Tuning an antibody Fv against an archaeal DUF1805 protein

The target is a DUF1805 domain-containing protein from Archaea. The site lies mostly in its C-terminal portion, where strand, helix and loop residues form a surface that mixes hydrophobic side chains with charged ones. The binder is an antibody Fv, made of heavy chain (HC) and light chain (LC) variable domains.

Target sequence: MVFIEQIKLKGGIALGLKFEMQHASLIVVKAERGFVMCGYLDISTAEKLGDVAVRVSGVNTFEDVLTAEVKSITPQAKELGITLGMRAKDALELMF

Starting design: VH: QVQLVQSGAEVKKPGSSVKVSCKASGYSISRFELHWVRQAPGQGLEWIGYIFLRLDTIEYNQKFKDKATITADESTNTAYMELSSLRSEDTAVYYCARNDGYGLYWGQGTLVTVSS VL: DIQMTQSPSTLSASVGDRVTITCSASSSLDYIHWYQQKPGKAPKLLIYTTSNLASGVPARFSGSGSGTEFTLTISSLQPDDFATYYCHQYSAGIMTFGQGTKVEVK

Every structure and outcome here is computed, with each verdict coming from a modelled interface and none from an assay. Numbering runs sequentially along each chain, not by an antibody scheme. Binder residues carry HC or LC, and unprefixed residues belong to the target.

In the starting model, CDR-H1 lies by G81 and T83, CDR-H2 covers M86, D90 and L94, and CDR-H3 meets I73, K78, T83 and L84. The light chain mainly faces the strand from E69 to K71. Each variant is made from the best design so far, called the reference, and compared with it.

What happens when HC D100R reverses a charge in CDR-H3?

Result: The variant scores below the reference and is dropped. HC D100 forms a salt bridge with K78 and also hydrogen bonds to it through its backbone. Arginine keeps neither interaction and only grazes the lysine, as might be expected of two positive side chains. HC Y102 gains a hydrogen bond to the I73 backbone, but bonds to T83 and to the backbones of V70 and L94 disappear.

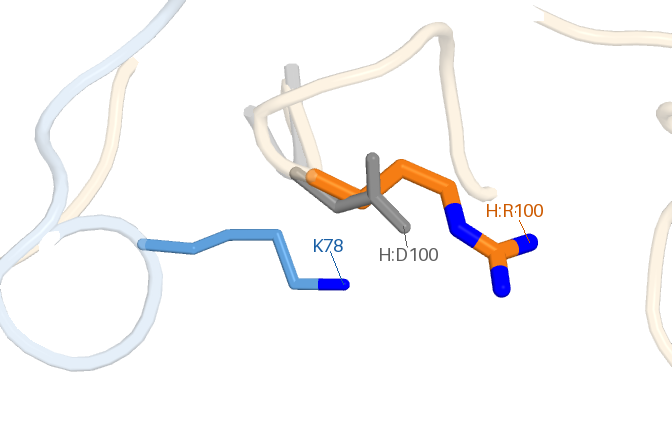
HC D100R beside K78, with the old side chain in gray, the new one in orange and the target in blue. These views use one predicted model apiece and draw its polar contacts as dashes; only those that persist from model to model count as bonds in the text.

How does HC F52L, an aromatic-to-aliphatic swap in CDR-H2, affect the complex?

Result: The modelled interface improves, and this variant becomes the reference. Phenylalanine rests against M86 and L94, whereas leucine makes only light contact with them, so the benefit seems to arise elsewhere. HC E59 gains a salt bridge with R87, HC L55 reaches E93, LC Y90 settles against G85, and HC R54 is no longer close to the like-charged R33. One hydrogen bond, from LC Y31 to the G85 backbone, is lost. The smaller side chain may let the surrounding loops sit more comfortably.

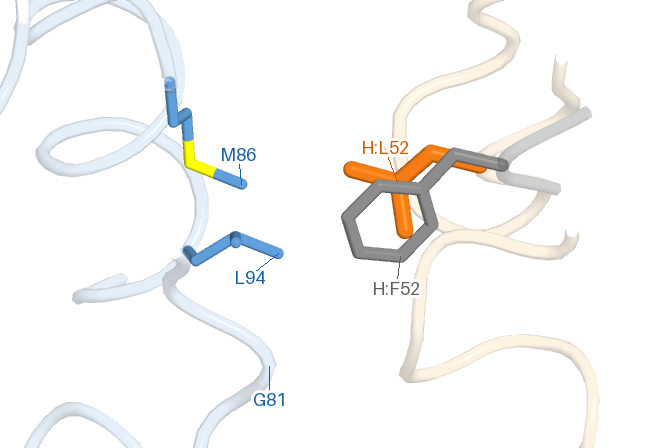
HC F52L, shown with target residues G81, M86 and L94.

What does the same swap do in CDR-H1, as HC F32L?

Result: The variant scores about level with the reference and is not kept. The phenylalanine ring lies against G81, and leucine largely gives up that contact, while HC R31 picks up a hydrogen bond to the E79 backbone. Either the two changes offset each other or the ring contributes little.

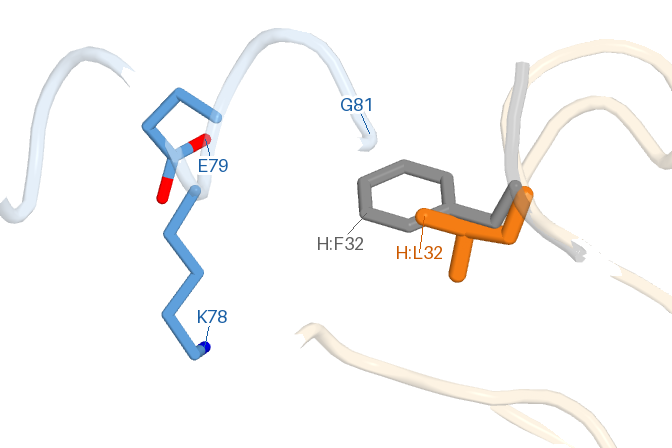
HC F32L, shown with target residues K78, E79 and G81.

Next door, what comes of removing a negative charge with HC E33Q?

Result: Predicted affinity rises, and the mutation joins HC F52L in the reference. Glutamate touches T83 and hydrogen bonds to it, while glutamine lies against M86 instead. The two side chains are similar in size, but a charged group is costlier to shield from water. A neutral amide may suit this spot beside a methionine well enough to outweigh the lost bond.

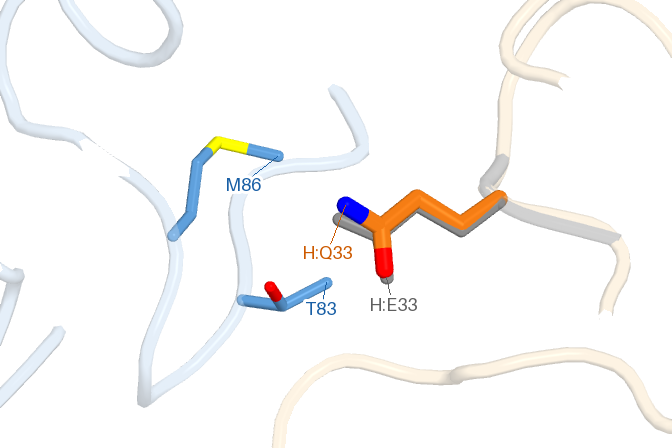
HC E33Q, shown with target residues T83 and M86.

What if HC R31T puts a short polar residue in place of a long basic one in CDR-H1?

Result: The modelled interface is essentially unchanged, so arginine stays. Both side chains only brush E79, L80 and G81. With so little contact in either case, length and charge appear to matter little here.

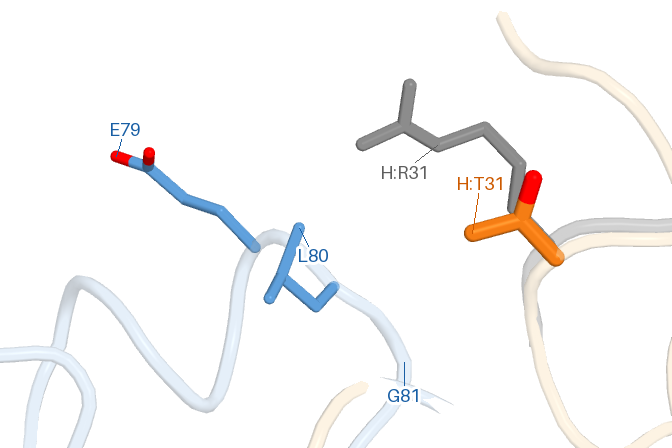
HC R31T, shown with target residues E79, L80 and G81.

How does the complex respond to LC D30R, a charge reversal in CDR-L1?

Result: The mutation is predicted to destabilize the complex and is discarded. LC D30 sits against K71 and forms a salt bridge with it. Arginine still touches the lysine but cannot pair with its charge. No other contact changes, which points to the lost attraction as the likely cause and echoes the outcome opposite K78.

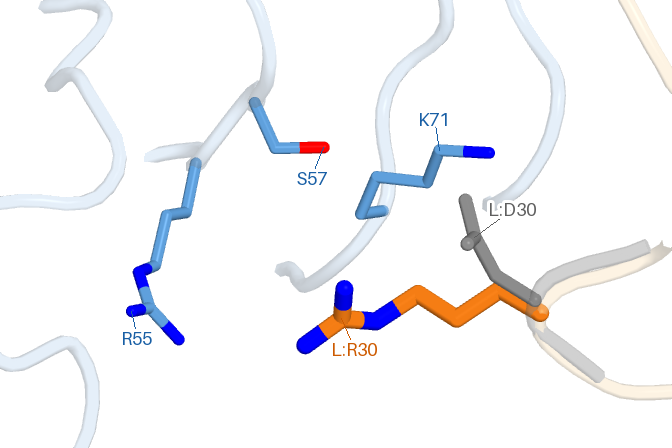
LC D30R, shown with target residues R55, S57 and K71.

Does anything change when HC D56G removes a side chain from CDR-H2?

Result: Predicted affinity holds steady, and the reference is retained. Neither aspartate nor glycine makes a lasting contact with the target. This aspartate has no salt bridge to lose, and any extra flexibility from glycine has no evident effect.

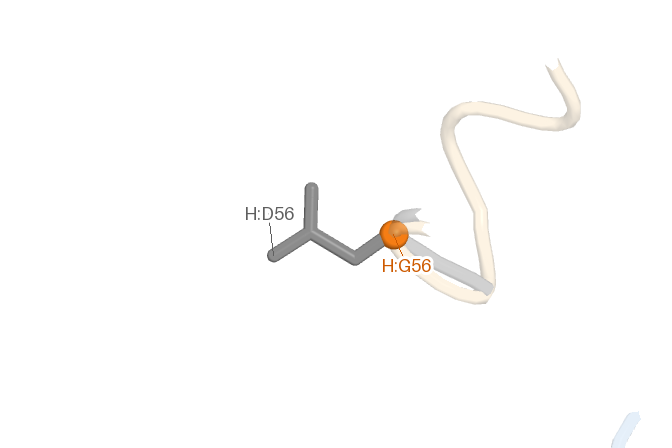
HC D56G, with no target residue close enough to be drawn.

What follows when HC G101I adds a branched hydrophobic side chain to CDR-H3?

Result: The modelled interface deteriorates sharply, and glycine stays. HC G101 makes a backbone-to-backbone hydrogen bond with L84. Isoleucine touches I73, K78 and L84, but that bond is gone. HC N99 also loses contact with T83, HC Y102 leaves I73, and LC Y31 loses its hydrogen bond to the K71 backbone, against one new bond from the HC L55 backbone to K10. Glycine probably permits a close main-chain approach that a bulky residue prevents, even when the neighbors are partly hydrophobic.

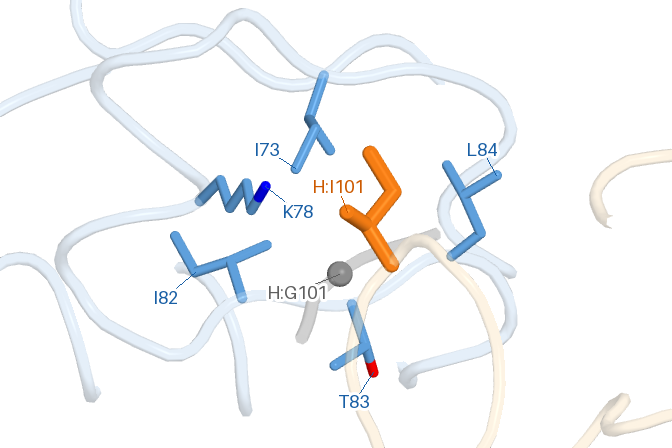
HC G101I, shown with target residues I73, K78, I82, T83 and L84.

What is the effect of LC Y31F, which takes a hydroxyl out of CDR-L1?

Result: The variant scores on a par with the reference and is not carried forward. Tyrosine lies against K71 and hydrogen bonds to the backbones of V70 and K71. Phenylalanine loses those bonds, keeps the contact with K71 and adds one with L84. The extra hydrophobic contact may make up for the missing polar ones.

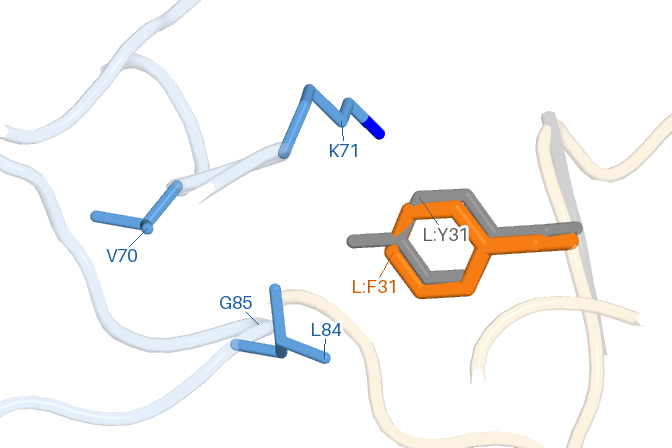
LC Y31F, shown with target residues V70, K71, L84 and G85.

How does a negative charge fare in CDR-L3, with LC S91D?

Result: There is no clear shift in predicted affinity, and serine remains. LC S91 hydrogen bonds to E69, while aspartate loses that bond and puts a like charge against the glutamate. That would ordinarily look unfavorable, and the contacts do not explain why it is tolerated.

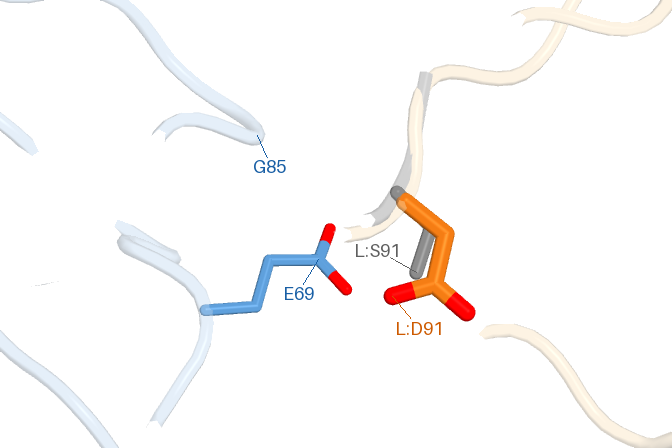
LC S91D, shown with target residues E69 and G85.

Back in CDR-H1, what does HC R31K do by exchanging one basic residue for another?

Result: The variant scores much like the reference and is set aside. Arginine only skims the target here, whereas lysine hydrogen bonds to the E79 backbone and rests against L80. These contacts bring no clear advantage. Together with the threonine variant, this suggests a permissive position.

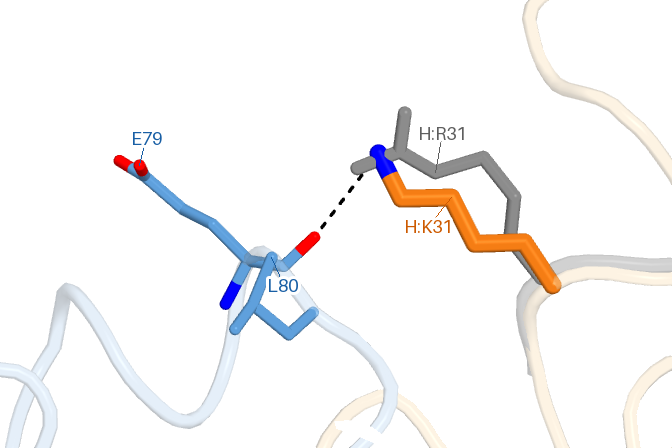
HC R31K, shown with target residues E79 and L80.

What happens when LC A92L enlarges a small side chain in CDR-L3?

Result: The mutation is predicted to stabilize the complex and is added to the reference. In the outgoing reference, alanine interacts through its backbone, hydrogen bonding to R87 and to the G85 backbone. Leucine keeps the G85 bond and gives up the one to R87, but its side chain now lies against both E69 and R87. Although these residues are charged, their carbon stems offer nonpolar surface, and covering it plausibly accounts for the gain.

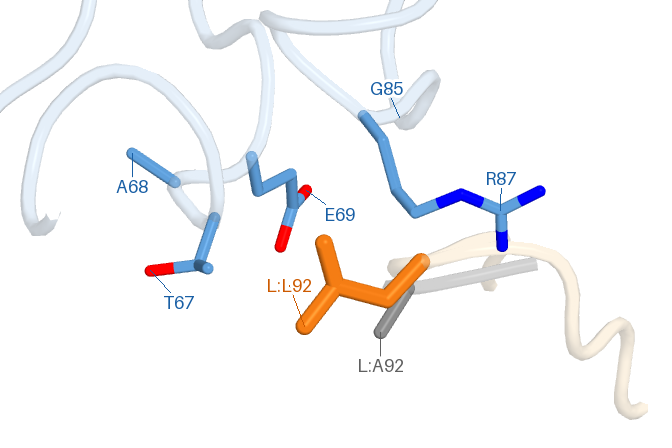
LC A92L, shown with target residues T67, A68, E69, G85 and R87.

What does an aromatic ring do in CDR-H2, introduced by HC L55F?

Result: Predicted affinity falls, so the mutation is rejected. Leucine lies across D90, E93 and L94 on a target helix, and phenylalanine keeps only the last two. The neighboring HC R54 also loses its packing against L94. New hydrogen bonds, from HC R31 to the L94 backbone and from HC R54 to the F96 backbone, apparently do not compensate. The ring may be too large or too flat to fit this stretch of helix.

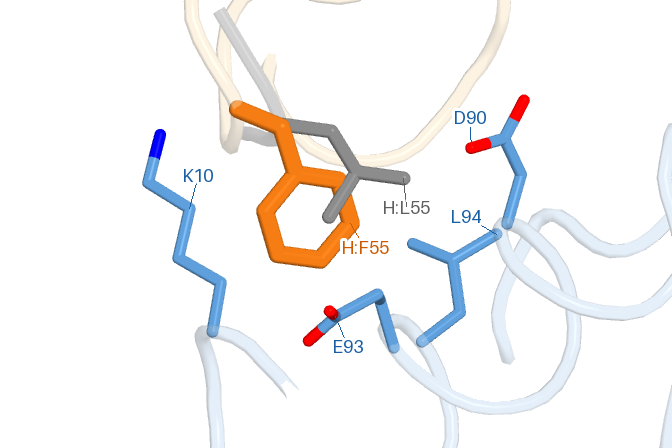
HC L55F, shown with target residues K10, D90, E93 and L94.

And how does HC L55I, an isomer of leucine at the same position, compare?

Result: The modelled interface neither improves nor deteriorates appreciably, and leucine is kept. Isoleucine preserves the contacts with D90, E93 and L94, and its backbone adds a hydrogen bond to K10. Set beside phenylalanine, it suggests that a medium aliphatic side chain fits here and that the branching pattern is secondary.

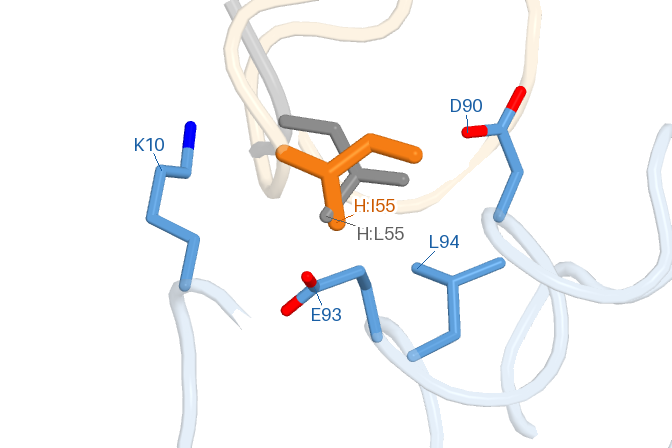
HC L55I, shown with target residues K10, D90, E93 and L94.

What comes of LC Y48I, a mutation in the framework?

Result: The variant scores about the same as the reference and is not adopted. Tyrosine has no persistent contact with the target, and isoleucine makes only a glancing one with L84. The position seems too peripheral for this swap to matter.

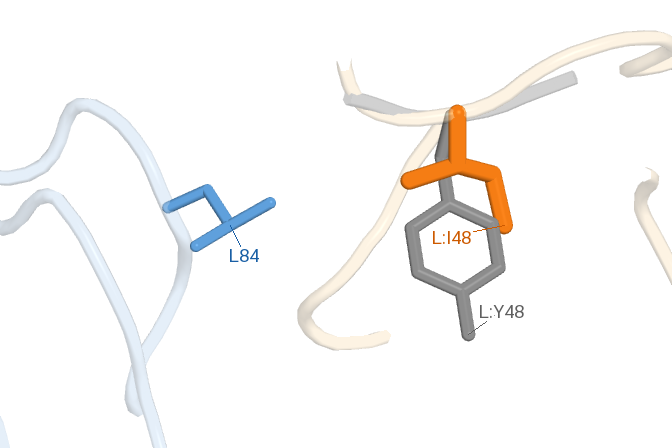
LC Y48I, shown with target residue L84.

The best design overall carries HC E33Q/F52L and LC A92L. It scores far above the starting design, and its interface is predicted with confidence.

Final design: VH: QVQLVQSGAEVKKPGSSVKVSCKASGYSISRFQLHWVRQAPGQGLEWIGYILLRLDTIEYNQKFKDKATITADESTNTAYMELSSLRSEDTAVYYCARNDGYGLYWGQGTLVTVSS VL: DIQMTQSPSTLSASVGDRVTITCSASSSLDYIHWYQQKPGKAPKLLIYTTSNLASGVPARFSGSGSGTEFTLTISSLQPDDFATYYCHQYSLGIMTFGQGTKVEVK

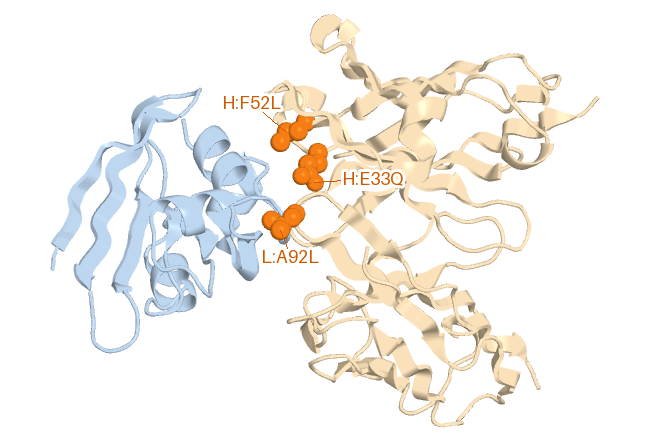
The final complex, with the target in pale blue, the binder in pale orange and the side chains that differ from the start as orange spheres.

The predictions favor a binder that meets the target's lysines with acidic side chains, HC D100 opposite K78 and LC D30 opposite K71. The final model adds a third salt bridge, between HC E59 and R87, though no variant tests it directly. At the center, they favor glycine at HC 101, whose backbone bonds to L84, with the untested HC Y102 covering I73, K78 and L84 beside it.

Around M86 and the helix bearing L94, the models prefer moderately sized, uncharged side chains: glutamine at HC 33, leucine at HC 52, and leucine or isoleucine at HC 55. Leucine at LC 92 adds packing against E69 and R87 while preserving the backbone bond to G85. Either tyrosine or phenylalanine serves at LC 31, and HC 31, HC 32, HC 56, LC 48 and LC 91 tolerate the substitutions tried without benefiting from them.

The predictions argue against arginine facing either lysine, a charged glutamate at HC 33, phenylalanine at HC 52 or HC 55 and, most strongly, a bulky side chain at HC 101, where the binder's backbone meets the target's.